# Side-chain swaps in a minibinder for a Schistosoma ADF-H protein

The target is an ADF-H domain-containing protein from Schistosoma.

Target sequence: MTLQSGIHADPYETIKLADCKNLSYRAVKLIIDKEKIVLLMKIPSKGSWEDDFDVAMGKLLDASSPCYVFYRLDSVNSFGSDWIFICYVPESSDVRLKTIYAATKATVLKQFGDNLIKDDITVNCVDEMNLKAYKKIMESKSAPGPYTEAEIEVAGIHTGEVC

Starting binder: SYDREIEEFGLSRGELRFLRENMREVEDFLRGFFGRFNLSEEERREVFRIVLEQIRRMYRESQ

Folding the sequences together gives this model.
């Protein structure tokens, strides 16, 4: 269970989001505006998920503005296409925006369909959102670490990097 | 501890019970959030006040 902000999409935005999943869009951008979740942008598919990644992120992310991104992979699961969820909050954001986007994350995931989400990542800087950086993140998550959590503790690696 | 922030915020008896019932989730949120951003002590208190605002909203919607 996670903390929820009470900020929700109205029924119209929920319908628009469902349509995006059915229309095979590559990515969607959501923002919080006046305490409501709003679908701001849709990016059509043009190639493979890898081919589309850098162009899509370049259109979606603003260096100063937080957002949520759902990005469609080409793989599938029993519920539909696999998606990446990105919670982007620039380091420069004021603390209220940081908090609200972090607190509203669970609601956004639930309204989209959390069973579709293969990867859930948090991003503080646009430089972290290119295909190469994304694949490096995924490789570090899926590869056996050089240390287990116990070995990390023994080795003195403690600074909150247990990803 | 945030006892002073809770007292100053002025939660009703029902809101306080709701906060207590959800305190594990609040603590988990704050731990993850404070690990993500390098915040001053005053900023951390502001985050906690914002979380209390969300607890109040969630309580109202649950009634």

Nothing here has been measured: all structures and changes in binding are computed predictions.

## Helix 2 across the target's helix and strands

The first variant, F33L, is predicted to strengthen binding. In the binder's helix 2, F33 lies against K98, T99 and A102 on a target helix. Leucine keeps K98 and T99 and gives up A102, while the binder's F37 picks up target E91, and its I55 and M58 reach target L3. A smaller hydrophobic side chain may let the surrounding surfaces settle together. This variant becomes the incumbent.

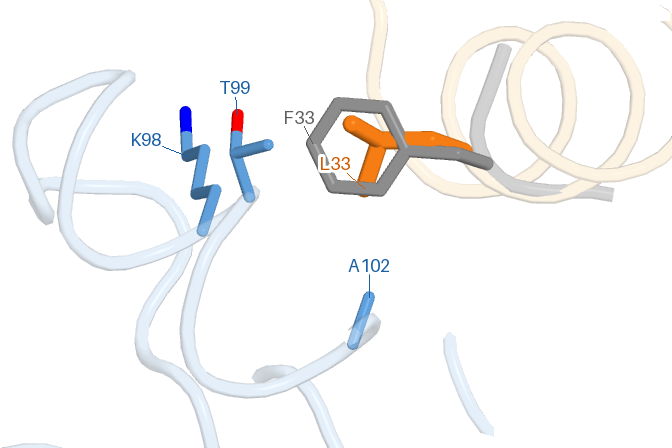
F33L beside target K98, T99 and A102, with the old side chain gray, the new one orange and target residues blue. The close-ups each come from a single predicted structure, whose polar contacts are dashed; a bond that most other predictions lack is treated as absent in the text.

With F29Y, predicted binding weakens sharply. The helix 2 ring still meets target L3, T99, A102 and A103, and its new hydroxyl hydrogen-bonds to the T99 backbone. That bond may not repay the cost of burying a polar group in a mostly nonpolar site. F29 stays.

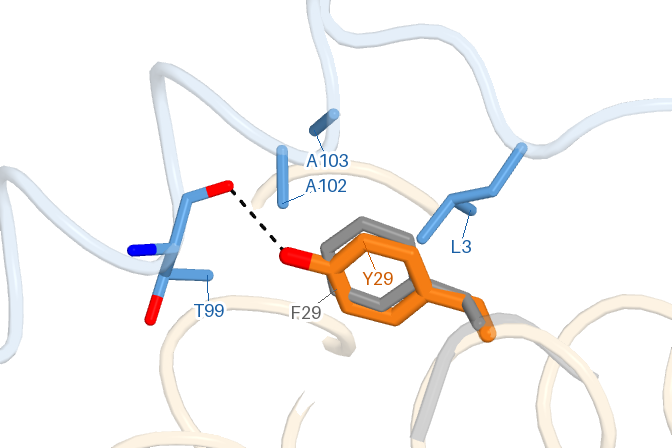
F29Y among target L3, T99, A102 and A103.

R36Q is predicted to weaken binding. From helix 2, arginine hydrogen-bonds to target N124 and the backbones of C87 and V123, and rests on V89 and T122. The shorter glutamine only leans on T122 and N124, and binder I55 loses target L3. Glutamine may bring a polar group to these strands without finding it a partner, and it is not kept.

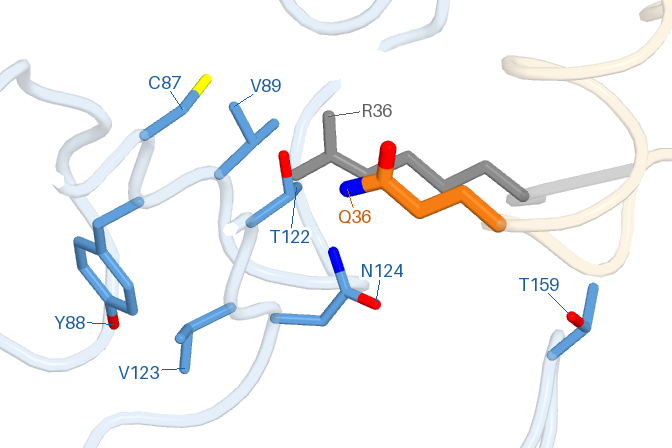
R36Q near target C87, V89, T122, V123 and N124.

G35R leaves predicted binding essentially unchanged. This helix 2 glycine has no lasting contact, whereas arginine forms a salt bridge with target E151 and a hydrogen bond to the G145 backbone. Binder Y2 and R20 also reach the target's C-terminal stretch. These additions bring no evident benefit, and the incumbent stands.

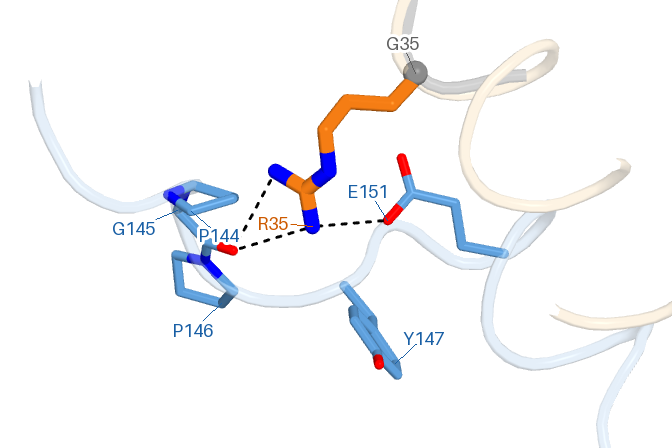
G35R beside target G145, P146 and E151.

## The flanking helices and the connecting loop

E25V/E43R also makes little difference to predicted binding and is set aside. In helix 2, valine trades glutamate's contact with target M1 for T2 and L3. In helix 3, arginine rests on target V95 just as glutamate does. Neither position seems to need its negative charge, though opposing effects could cancel.

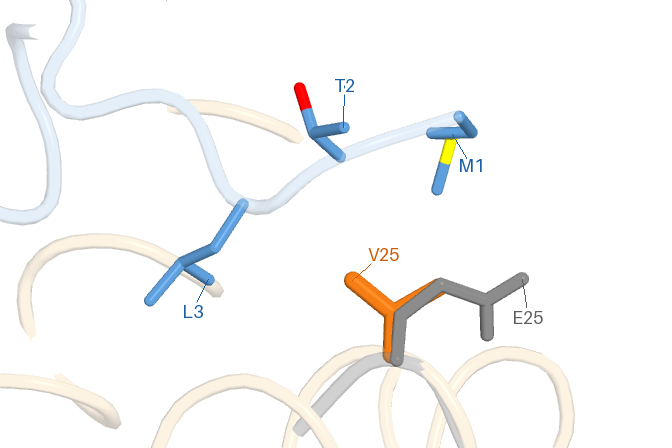
E25V beside target M1, T2 and L3.

L33Q/L39E is predicted to weaken binding greatly. Glutamine only grazes the target's K98 and T99, which leucine covers, and glutamate in the binder's loop loses L39's faint contact with target V95 and K98. Binder R36 also lets go of target C87 and V89. Both swaps make a hydrophobic position polar, a plausible cause that cannot be assigned to either alone. Both are dropped.

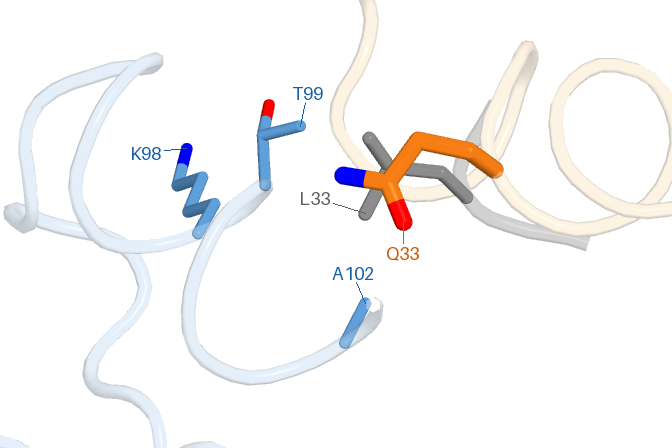
L33Q beside target K98, T99 and A102.

A large predicted loss of binding follows F29E/L39A. Glutamate leaves the phenylalanine's site for target I7 and a hydrogen bond with H8, while alanine makes no stable contact. The binder shifts, with its R36 moving from the target's C87 backbone to that of A102. Replacing a sheltered ring with a charge is a likely contributor, although the loop changes too. The incumbent remains.

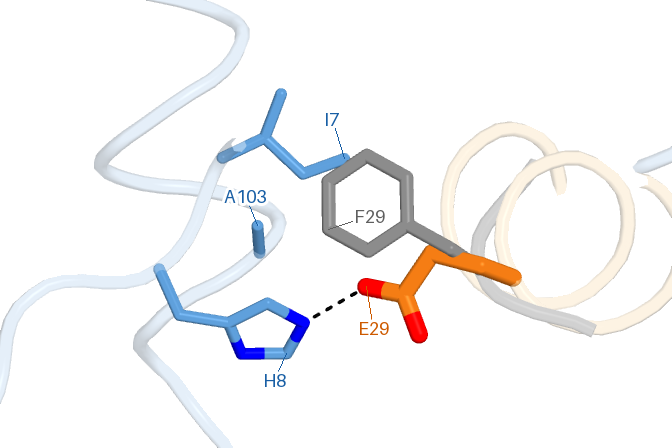
F29E near target I7, H8 and A103.

R36L/I50V is predicted to weaken binding and is discarded. Leucine retains contact with target T122 and the main-chain hydrogen bond to N124, but cannot make arginine's side-chain bonds. In helix 3, valine keeps isoleucine's contacts with target R96 and T99 and adds I100. Binder I55 loses target L3. This variant cannot separate the lost polar bonds from the altered packing.

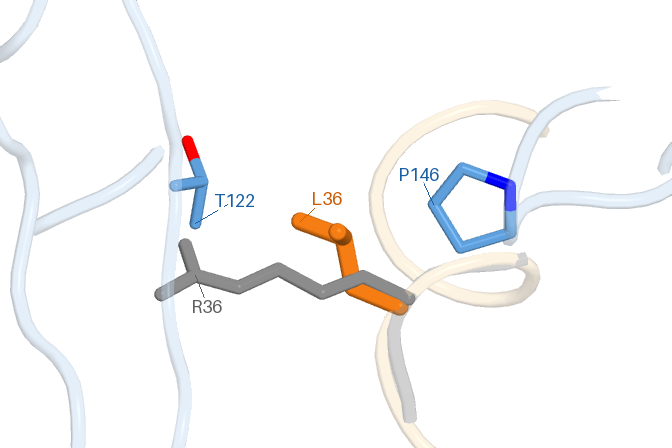
R36L near target T122 and P146.

Under F18M/F37L, binding is predicted to be far weaker. Methionine in helix 2 loses F18's contact with target M1. In the loop, F37 spans target V89, E91, K98 and N124, whereas leucine meets only K98 and A102. The binder repositions, pulling its F29 off target L3 and T99. One or both rings may help hold the helices in register, and both stay.

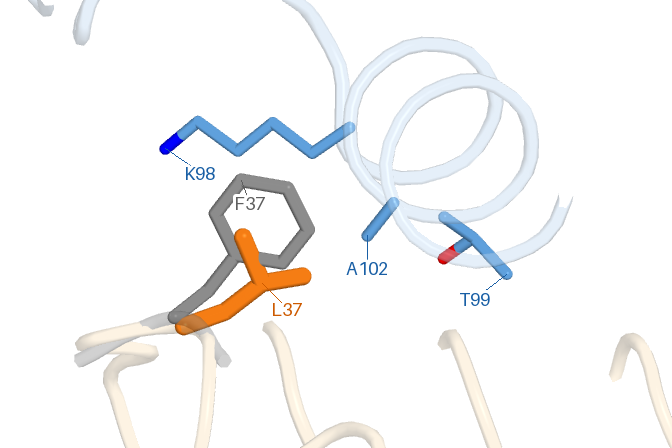
F37L beside target K98, T99 and A102.

## Helix 3 and the site around target L3

The helix 3 swap E46Y weakens predicted binding. Tyrosine keeps glutamate's contact with target V95 and extends to R96, but the binder shifts, and R96 loses both its packing with binder I50 and its salt bridge with binder E53. The bulky ring may disturb its neighbours more than it contributes. E46 is retained.

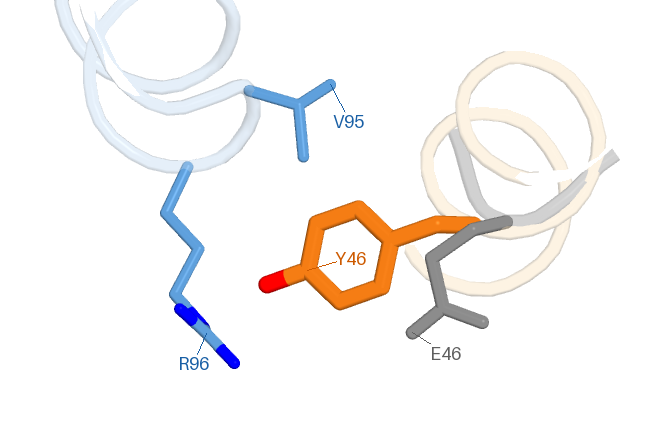
E46Y beside target V95 and R96.

F29V is likewise predicted to weaken binding. Valine still touches target A102 and A103 but falls short of L3 and T99. The binder moves, and the hydrogen bonds from its R36 backbone to target N124 and from its R57 to the target S5 backbone disappear. Hydrophobicity alone seems insufficient at position 29 without the reach of the ring, so the incumbent holds.

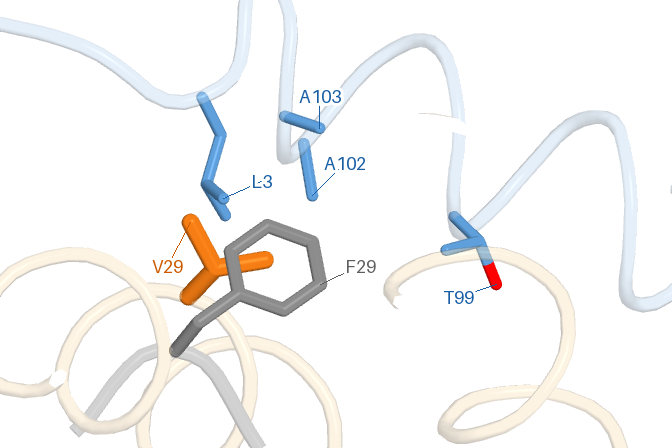
F29V with target L3, T99, A102 and A103.

L39F/Q54F is predicted to strengthen binding. In the loop, phenylalanine sits against target V95 and K98, which leucine only brushes. In helix 3, Q54 contacts just target S5, while F54 spans L3, Q4, S5, T99, I100 and A103. Binder R57 gains target G6, and binder L33 gives up K98. The rings probably fill underused space, with F54 bridging the target's N-terminal segment and helix, but their separate contributions are unknown. Both swaps join F33L in the new incumbent.

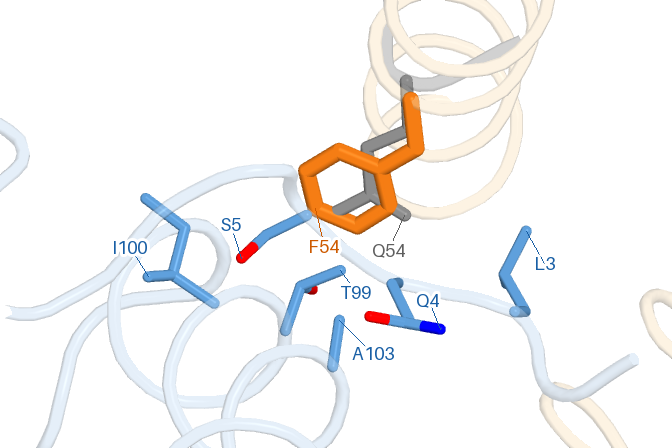
Q54F among target L3, Q4, S5, T99, I100 and A103.

## The strand edge and the aromatic patches

R36F has no clear effect on predicted binding. The ring gives up arginine's hydrogen bonds and lies across target T122, V123, N124 and G160, while binder F37 loses N124. Nonpolar packing may compensate for the missing bonds in this background. The incumbent keeps R36.

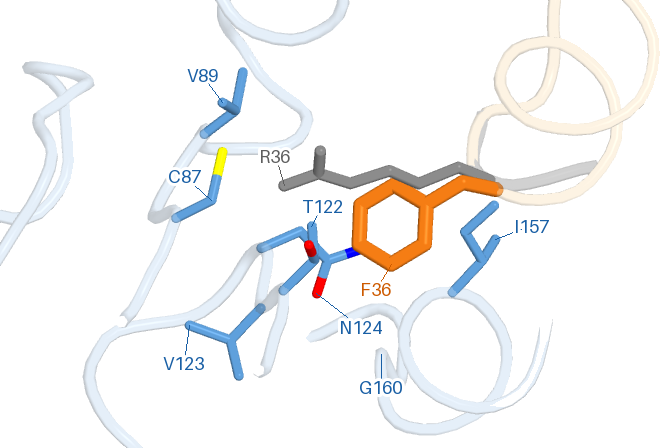
R36F near target T122, V123, N124 and G160.

Predicted binding weakens with F39Y/M58S. Tyrosine in the loop only skims target V95 and K98. In helix 3, methionine covers target M1, L3 and Q4, while serine scarcely reaches Q4. Binder I55 also loses target L3. Both swaps add a hydroxyl and loosen packing, so either could be responsible, and neither is adopted.

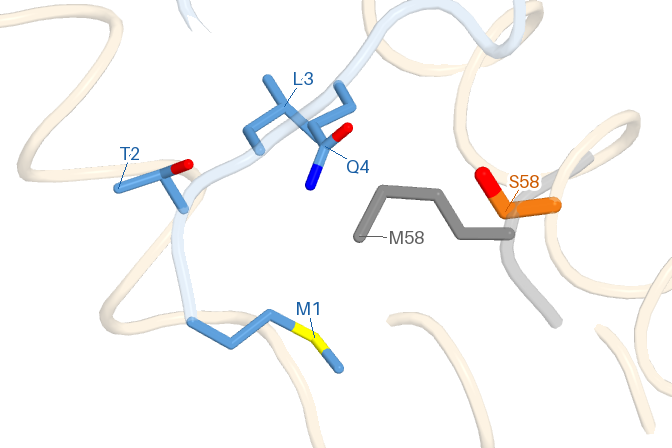
M58S beside target M1, T2, L3 and Q4.

For N38Y/I55R, the prediction is about the same binding as the incumbent, which stays. Tyrosine in the loop is as marginal to target E91 as asparagine. Arginine in helix 3 loosens isoleucine's contact with target L3, and the binder's V51, F54 and M58 each lose some contact with the target's N-terminal segment. The contacts do not explain why these losses cost so little.

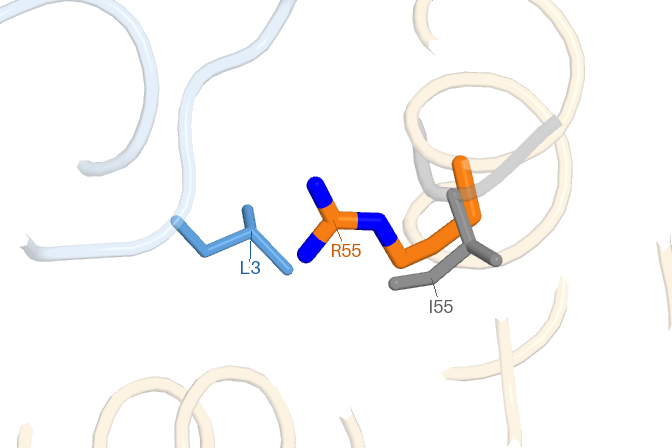
I55R beside target L3.

L33F/F54H is predicted to weaken binding and is not carried forward. The restored F33 regains target K98 and A102, but histidine holds only S5 and I100 of the broad site under F54. Binder R36 loses backbone hydrogen bonds with target V123 and N124. The smaller, more polar ring probably fills its site less well, though reversing the earlier favorable swap at 33 may also contribute.

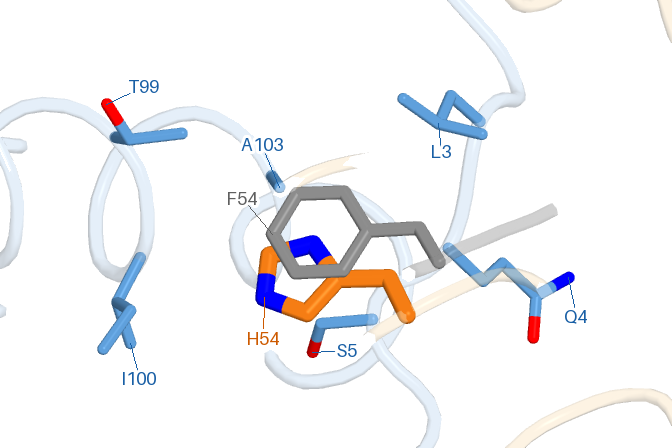
F54H with target L3, Q4, S5, T99, I100 and A103.

R36L, now on its own, leaves predicted binding about level. Leucine again keeps target T122 and the main-chain bond to N124, and binder F18 picks up target M1. Arginine's side-chain bonds thus appear dispensable in this incumbent. The earlier loss with R36L/I50V could reflect I50V or the absence of F39 and F54. With no gain, R36 remains.

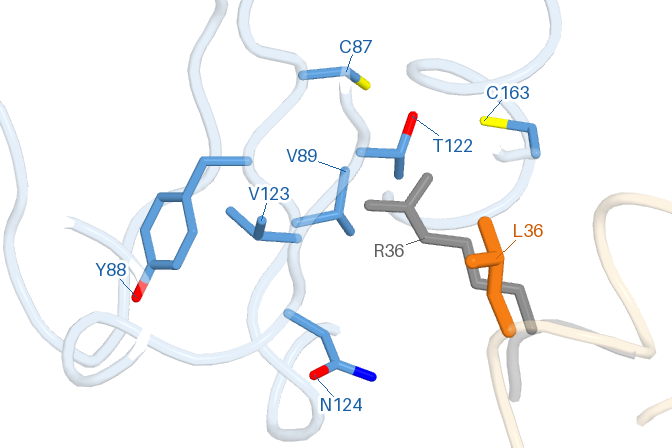
R36L near target C87, V89, T122, V123 and N124.

L33I/E53V is predicted to neither strengthen nor weaken binding appreciably. Isoleucine keeps target T99 and adds A102. Valine in helix 3 removes the salt bridge to target R96 and makes no lasting contact, while binder R57 and M58 lose target G6 and Q4, respectively. The salt bridge may be worth little, or isoleucine may offset its loss. The incumbent is unchanged.

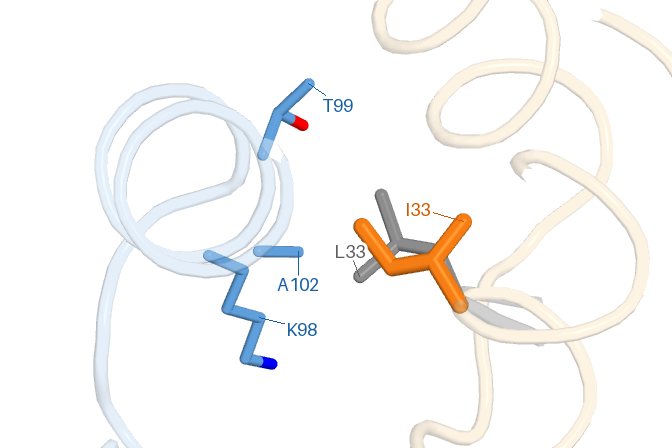
L33I beside target K98, T99 and A102.

## The whole interface

The best design carries F33L/L39F/Q54F. It is predicted to bind far more strongly than the starting binder, with a confidently modelled interface.

Final binder: SYDREIEEFGLSRGELRFLRENMREVEDFLRGLFGRFNFSEEERREVFRIVLEFIRRMYRESQ

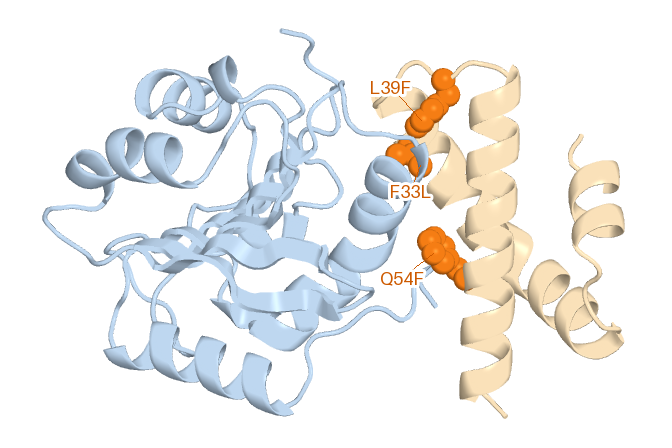
The final complex, with the target pale blue, the binder pale orange and the side chains changed by F33L/L39F/Q54F as orange spheres.

The predictions favor hydrophobic coverage of the target's helix from V95 to A103 and its N-terminal segment around L3. Binder F29 and F54 bridge these two surfaces, while F37 and F39 meet the target around K98. Position 29 favors phenylalanine over both tyrosine and valine. The evidence for the other rings, and for M58 over target L3, comes from paired swaps. Position 33 favors an aliphatic side chain, with leucine preferred to phenylalanine and isoleucine tolerated alongside E53V.

Polar contacts appear more negotiable. Binder R36 hydrogen-bonds to the target's strands and is preferred to glutamine in the earlier background, yet leucine and phenylalanine match it once F39 and F54 are present. A new salt bridge from position 35 brings no predicted gain, and the one from E53 can be lost in a paired swap at no clear cost.

The predictions argue against a hydroxyl, a charge or a much smaller side chain at binder position 29, against polar replacements among 33, 39, 54 and 58 in the combinations tried, and against a bulky ring at 46 beside target R96.